The target is a DUF7674 domain-containing protein from Bacteroidota, and the sequence used may represent only one domain of it.

Target sequence: MISQYEVPGLIQDEFPQLTSQLHTSKTALDVYKSVQCFAGFTKEAVKEHNFSLSKKCFKLAEKLYNNGDLILKSVIENNFIYTFSSYMSGSKSDIILIKSIIPTAFYAIYLKQVMQSGC

Starting antibody Fv: VH: QVQLVQSGAEVKKPGASVKVSCKASGYTFTYSTMNWVRQATGQGLEWMGGMDPGGRPIGYAQKFQGRVTMTTNTAISTAYMELSSLRSEDTAVYYCVRSSVTFVPGGYLIKSAPWGQGTLVTVSS VL: QSVLTQPPSASGTPGQRVTISCSGSSSNPGNLIFSWYQQLPGTAPKLLIYSNNKRPSGVPDRFSGSKSGTSASLAIGGLQSEDEADYYCAAFDDSTDLAMVFGGGTRLTVL

Folding the sequences together gives this model.
Amino acid sequence: MISQYEVPGLIQDEFPQLTSQLHTSKTALDVYKSVQCFAGFTKEAVKEHNFSLSKKCFKLAEKLYNNGDLILKSVIENNFIYTFSSYMSGSKSDIILIKSIIPTAFYAIYLKQVMQSGC
Amino acid sequence: QVQLVQSGAEVKKPGASVKVSCKASGYTFTYSTMNWVRQATGQGLEWMGGMDPGGRPIGYAQKFQGRVTMTTNTAISTAYMELSSLRSEDTAVYYCVRSSVTFVPGGYLIKSAPWGQGTLVTVSS
Amino acid sequence: QSVLTQPPSASGTPGQRVTISCSGSSSNPGNLIFSWYQQLPGTAPKLLIYSNNKRPSGVPDRFSGSKSGTSASLAIGGLQSEDEADYYCAAFDDSTDLAMVFGGGTRLTVL
């Protein structure tokens, strides 16, 4: 099981270019800040149509979610998957392509979030 | 119900150390941060430092750096604050305070409750 | 280092609405997250408002909090004699994580 405290290191190992933006403190908010940084990096990859990098990002996010403790699962759902709405706009072809690279379980969570916010 | 129960009052001489305990119940101890706050008589509240859910210090206030040590025993859901090299100005009521973080869509909430009942530490010659 | 400034005293008559301010200093560069505490004489502080404007269960809805920039305000509507107490603001600085800072406190007198 992945502890919330391992998350900055796991993101840094996969994406060394994020090192300077990670590990600012050793607190309960480290996981939140690290996932926030990672979500922004993922958003930029998607916006730039870098789908190889985007798939890598979603794969790491899925690993963190599936193997994470309760805190990590909550952060991924509320602060990574929740950001999908910031790039699930634009042309129908862009949305179809982005949907094809988002893990099926994540897309289901995203749809539930959209339905709850539209009610 | 969530409850924090602190150890009893202490009387110490200058130069001694004190270790105050805070026993938690009603929540999963490792899912919340524990903070220590003190209040000298007739004075305001002063944050001393805190412990993360994993038992690592989140930090100590600069004023107490080098004199304070915060630890936990997760097997008995108890936090400890030890203050060394006591001075008369360290006479105060010492509180433990739970801080819980809840991750919500797009952010987080932080809630600092409950407080322990307080532990009076008197430093006199 | 963050500094929170509160007026040292406030007063009102029963039924009135009273506000207590809490101003962050120019040394507060981050996004502050405010909380408010009531302290009755001889007791531990009690949480009134967390995360700027959230009220915990058991706190009457006549207590409310707000934030504007680096400042916060506690409002007490329908003032009652039992509201006579010391009130503290506190902030978590999002840029320094869970470190806390407290204001100097405001003594509320109910006339």

The site comprised a loop and helix running from target Ser25 to Lys33, a mostly helical stretch from Asp69 to Tyr82, and Tyr5. The antibody initially engaged it mainly through CDR-H3, with side chains against target Leu29, Tyr32, Ile71 and Val75 and backbone hydrogen bonds to Asn78 and Asn79. Numbering is sequential along each chain and follows no antibody scheme. All structures and outcomes here were predicted by computation, and none was checked in the laboratory.

## Candidate 1: heavy-chain Ile58

The first change was heavy-chain isoleucine 58 to proline, at a CDR-H2 residue that only grazed target Thr27. The candidate ranked higher and became the parent, the best design so far and the basis for further changes. The proline made no consistent target contact, but heavy-chain Asp52 gained a hydrogen bond to target Tyr5, while heavy-chain Pro105 lost its packing against target Asn78. Proline may have acted indirectly by restricting the loop's shape.

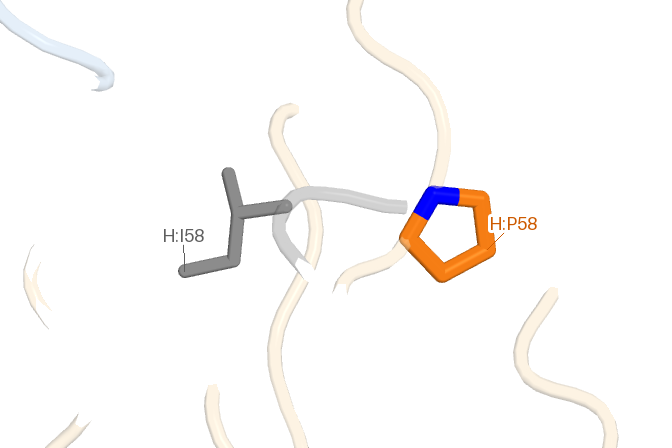
Heavy-chain isoleucine 58 (gray, overlaid on the new pose) to proline (orange), with no target residue, otherwise shown in blue, near enough to draw. Each close-up shows one of several predicted models, with close polar atoms joined by dashes; the description keeps to bonds found in a majority of the models.

## Candidate 2: heavy-chain Tyr108

In CDR-H3, heavy-chain tyrosine 108 to phenylalanine removed the hydroxyl from a ring lying against target Leu29 and Tyr32. The calculation strongly disfavored it. No reliable binding pose emerged, so a role for the hydroxyl, perhaps in supporting the loop, could only be inferred.

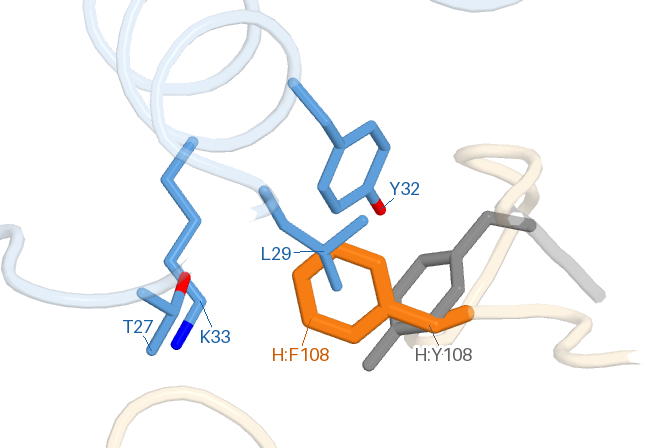
Heavy-chain tyrosine 108 to phenylalanine, overlaid on the parent's pose near target Leu29 and Tyr32.

## Candidate 3: heavy-chain Gly107

Heavy-chain glycine 107 to serine added a small side chain where the CDR-H3 backbone hydrogen-bonded to target Asn79. This was predicted to impair binding severely. The antibody could not be placed with confidence; the loop may need glycine's small size or backbone freedom.

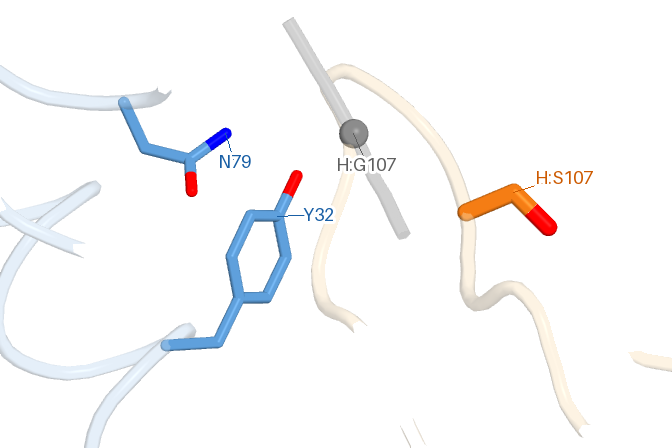
Heavy-chain glycine 107 to serine, overlaid on the parent's pose beside target Tyr32 and Asn79.

## Candidate 4: heavy-chain Val104

Heavy-chain valine 104 to threonine put a similarly shaped polar residue where CDR-H3 brushed target Asn78 and Asn79. The candidate ranked about level with the parent, which was retained. Threonine touched both asparagines just as lightly, and heavy-chain Gly106 gained a backbone hydrogen bond to target Tyr32. Polarity seemed to matter little at so peripheral a side chain.

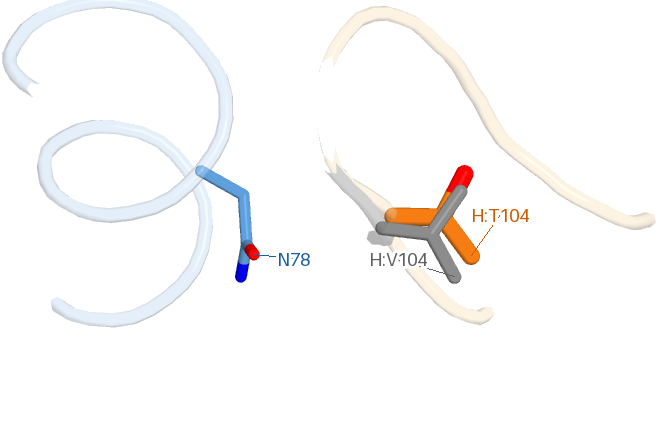
Heavy-chain valine 104 to threonine, beside target Asn78.

## Candidate 5: heavy-chain Arg56

Heavy-chain arginine 56 to methionine removed a CDR-H2 charge that lay in faint contact with target Tyr5, Thr27 and Ala28. The result was expected to be a weaker binder. Methionine rested against target Lys26, but the hydrogen bond from heavy-chain Gly107 to target Asn79 disappeared. Nonpolar packing apparently could not replace arginine's charged tip.

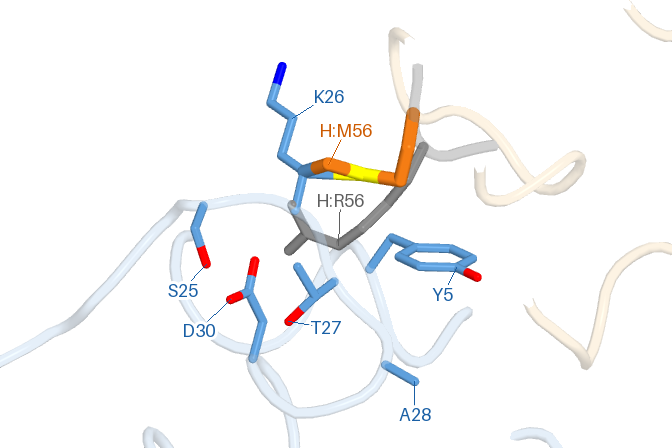
Heavy-chain arginine 56 to methionine, with target Tyr5, Lys26, Thr27 and Ala28.

## Candidate 6: heavy-chain Gly107

Heavy-chain glycine 107 to tyrosine placed an aromatic ring on the residue whose backbone bonded to target Asn79. It ranked far lower than the parent. As with serine, no dependable complex was obtained, suggesting that the loss of glycine mattered more than the size of its replacement.

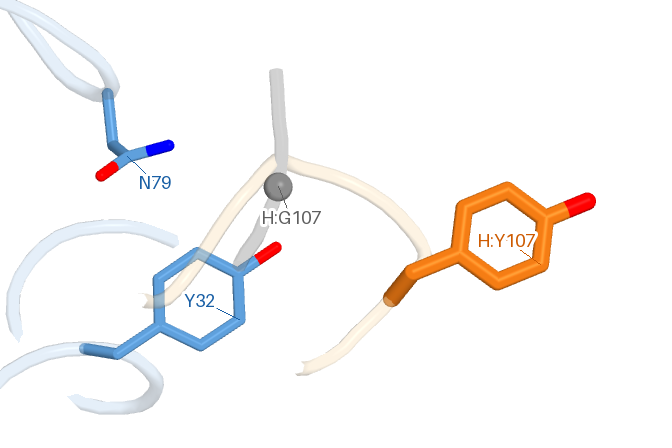
Heavy-chain glycine 107 to tyrosine, superimposed on the parent's pose with target Tyr32 and Asn79.

## Candidate 7: light-chain Asp97

In CDR-L3, light-chain aspartate 97 to tyrosine replaced an acid that skimmed target Lys26 and Thr27. The candidate was inferior by the score. The ring packed against target Lys26, while heavy-chain Gly107 lost its bond to target Asn79. A negative charge may suit the neighborhood of this lysine better than a bulky ring.

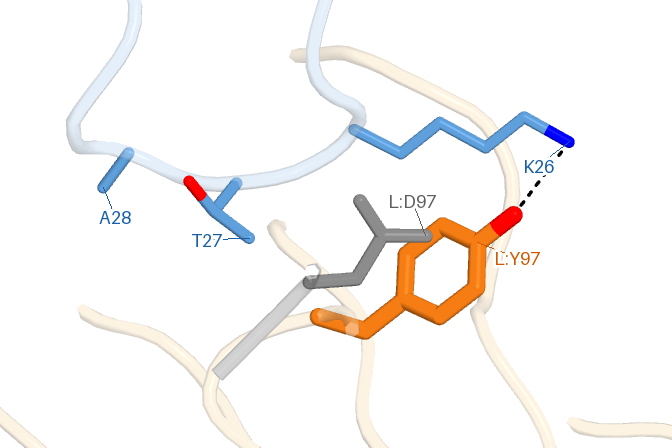
Light-chain aspartate 97 to tyrosine, with target Lys26, Thr27 and Ala28.

## Candidate 8: light-chain Leu98

Light-chain leucine 98 to arginine introduced a charge where CDR-L3 packed against target Ala28 and Leu29. Predicted binding was essentially unchanged, and the parent stayed. The new arginine only grazed target Thr27, but heavy-chain Arg56 gained a hydrogen bond to the backbone of target Lys26, possibly offsetting the lost packing.

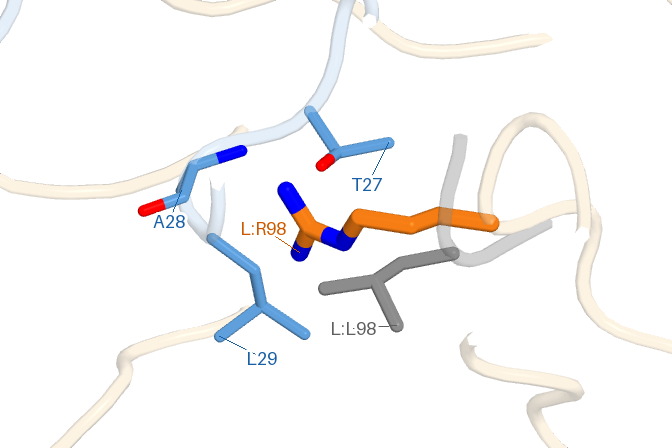
Light-chain leucine 98 to arginine, near target Thr27, Ala28 and Leu29.

## Candidate 9: heavy-chain Phe103

Heavy-chain phenylalanine 103 to tyrosine added a hydroxyl to a CDR-H3 ring seated among target Val31, Tyr32, Ile71 and Val75, at a residue whose backbone bonded to Asn78. The calculation favored the change, and it was carried forward. Tyrosine kept all these contacts except target Val31. Its hydroxyl had no identified partner, leaving the gain unexplained by the contacts.

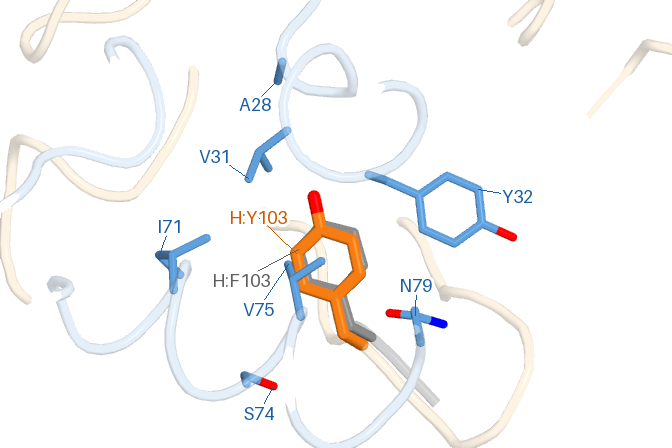
Heavy-chain phenylalanine 103 to tyrosine, among target Val31, Tyr32, Ile71, Ser74 and Val75.

## Candidate 10: heavy-chain Thr33

In CDR-H1, heavy-chain threonine 33 to isoleucine enlarged a residue that just reached target Ala28. This candidate ranked lower than the new parent. Isoleucine did pack against the alanine, so the cost may have come from crowding or the missing hydroxyl.

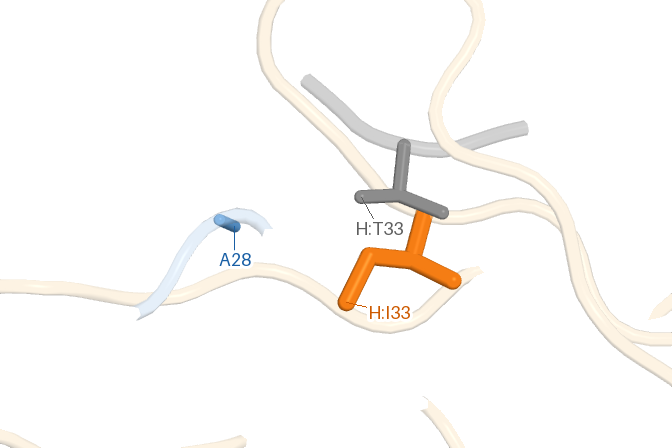
Heavy-chain threonine 33 to isoleucine, next to target Ala28.

## Candidate 11: heavy-chain Pro57

Heavy-chain proline 57 to isoleucine altered a CDR-H2 position with no persistent target contact. The change was predicted to impair binding. Isoleucine reached target Lys26 and heavy-chain Asp52 met target Ala28, but proline's restraint on the backbone may have been worth more than these additions.

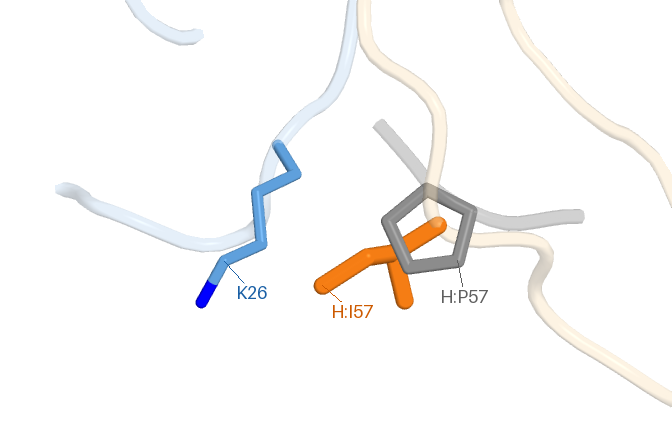
Heavy-chain proline 57 to isoleucine, beside target Lys26.

## Candidate 12: heavy-chain Tyr108

Heavy-chain tyrosine 108 to valine exchanged the ring against target Leu29 and Tyr32 for a short, branched side chain. The candidate was expected to be a much weaker binder. Its pose was too uncertain to interpret. Together with the phenylalanine result, this suggested that hydrophobicity alone was insufficient and the whole tyrosine mattered.

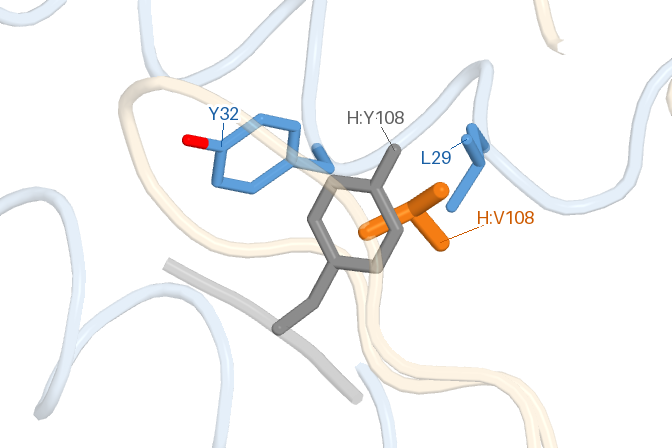
Heavy-chain tyrosine 108 to valine, overlaid on the parent's pose with target Leu29 and Tyr32.

## Candidate 13: heavy-chain Arg56

The next change was heavy-chain arginine 56 to glutamine. In the current parent, arginine packed against target Tyr5, Lys26 and Thr27, hydrogen-bonded to the backbone of the latter two, and formed a salt bridge with Asp30. Glutamine was disfavored by the calculation. It retained only the packing with target Tyr5 and Lys26, probably because a shorter, neutral side chain could not sustain the polar network.

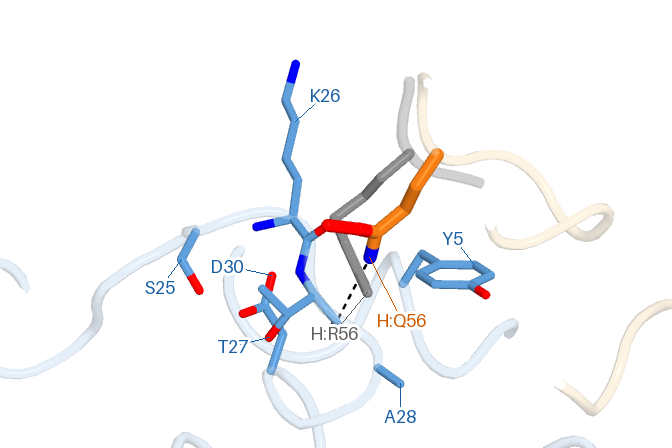
Heavy-chain arginine 56 to glutamine, with target Tyr5, Lys26, Thr27 and Asp30.

## Candidate 14: heavy-chain Tyr103

Heavy-chain tyrosine 103 to tryptophan enlarged the ring lying against target Tyr32, Ile71 and Val75. By the score, it was far inferior. No trustworthy pose was found; a space that accepted phenylalanine and tyrosine may have been too tight for the fused rings.

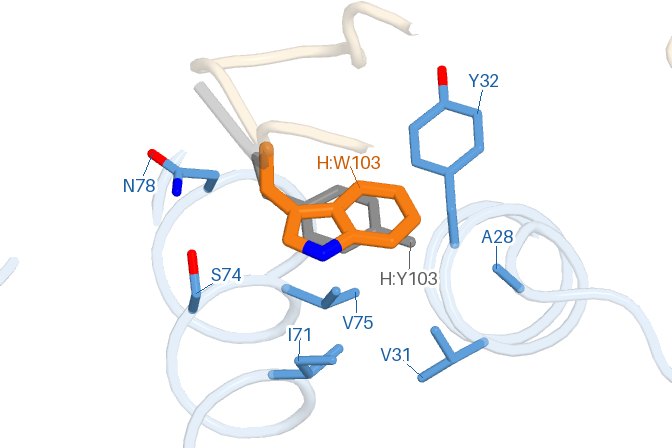
Heavy-chain tyrosine 103 to tryptophan, with target Tyr32, Ile71, Val75 and Asn78.

## Candidate 15: heavy-chain Arg56

Heavy-chain arginine 56 to valine shortened the side chain that engaged target Tyr5, Lys26, Thr27 and Asp30. The candidate ranked lower. Valine still met target Tyr5 and Lys26 but made none of arginine's polar bonds, and heavy-chain Val104 lost a backbone hydrogen bond to target Asn79. Like methionine and glutamine, it pointed to a preference for a long, positively charged side chain.

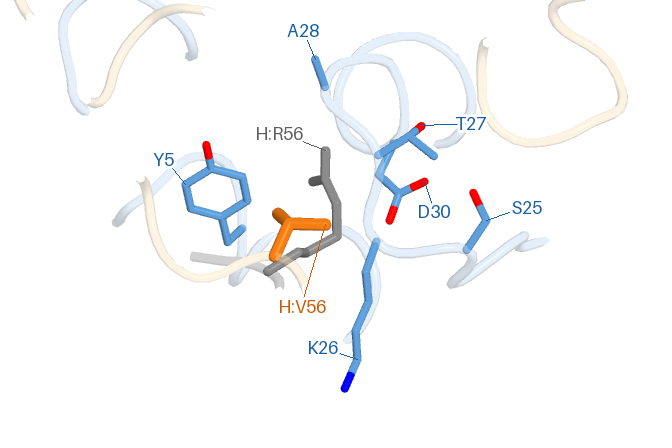
Heavy-chain arginine 56 to valine, near target Tyr5, Lys26, Thr27 and Asp30.

## Candidate 16: heavy-chain Val101

Heavy-chain valine 101 to isoleucine added one carbon to a CDR-H3 residue resting against target Leu29. This was predicted to improve binding and was kept. Isoleucine preserved that contact and also reached target Ala28, plausibly filling a small nonpolar gap.

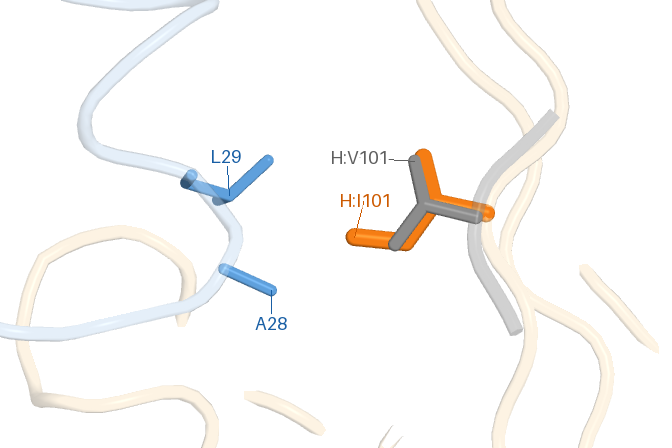
Heavy-chain valine 101 to isoleucine, with target Ala28 and Leu29.

## The resulting design and the target's preferences

Candidate 16 was the best design overall, combining three heavy-chain changes: isoleucine 58 to proline, phenylalanine 103 to tyrosine and valine 101 to isoleucine. It ranked far higher than the starting antibody, and its interface was predicted with confidence.

Final sequence: VH: QVQLVQSGAEVKKPGASVKVSCKASGYTFTYSTMNWVRQATGQGLEWMGGMDPGGRPPGYAQKFQGRVTMTTNTAISTAYMELSSLRSEDTAVYYCVRSSITYVPGGYLIKSAPWGQGTLVTVSS VL: QSVLTQPPSASGTPGQRVTISCSGSSSNPGNLIFSWYQQLPGTAPKLLIYSNNKRPSGVPDRFSGSKSGTSASLAIGGLQSEDEADYYCAAFDDSTDLAMVFGGGTRLTVL

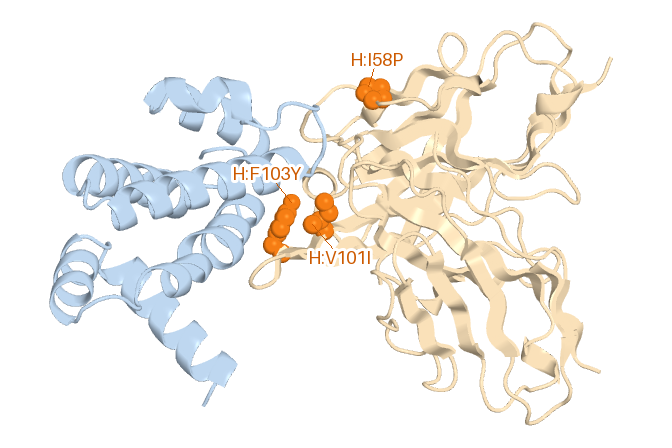
The final complex, with the target pale blue, the antibody pale orange and side chains that differ from the start as orange spheres.

The predictions favored an interface carried by CDR-H3: heavy-chain Ile101 against target Ala28 and Leu29, heavy-chain Tyr108 against target Leu29 and Tyr32, and a single aromatic ring, preferably tyrosine, at heavy-chain position 103 against target Tyr32, Ile71 and Val75. The loop's backbone bonded to target Asn78 and Asn79, with glycine strongly preferred at heavy-chain position 107. In CDR-H2, the calculation favored prolines at heavy-chain positions 57 and 58 and arginine at 56, although the arginine's polar contacts varied between models and were absent from the final one.

Heavy-chain position 104 tolerated threonine and light-chain position 98 tolerated arginine. The changes most to avoid, by these predictions, were replacing heavy-chain Gly107 or Tyr108 and putting tryptophan at heavy-chain position 103. Adding hydrophobic bulk at heavy-chain positions 33 and 57 or light-chain position 97 was also disfavored, even though each change created new packing against the target.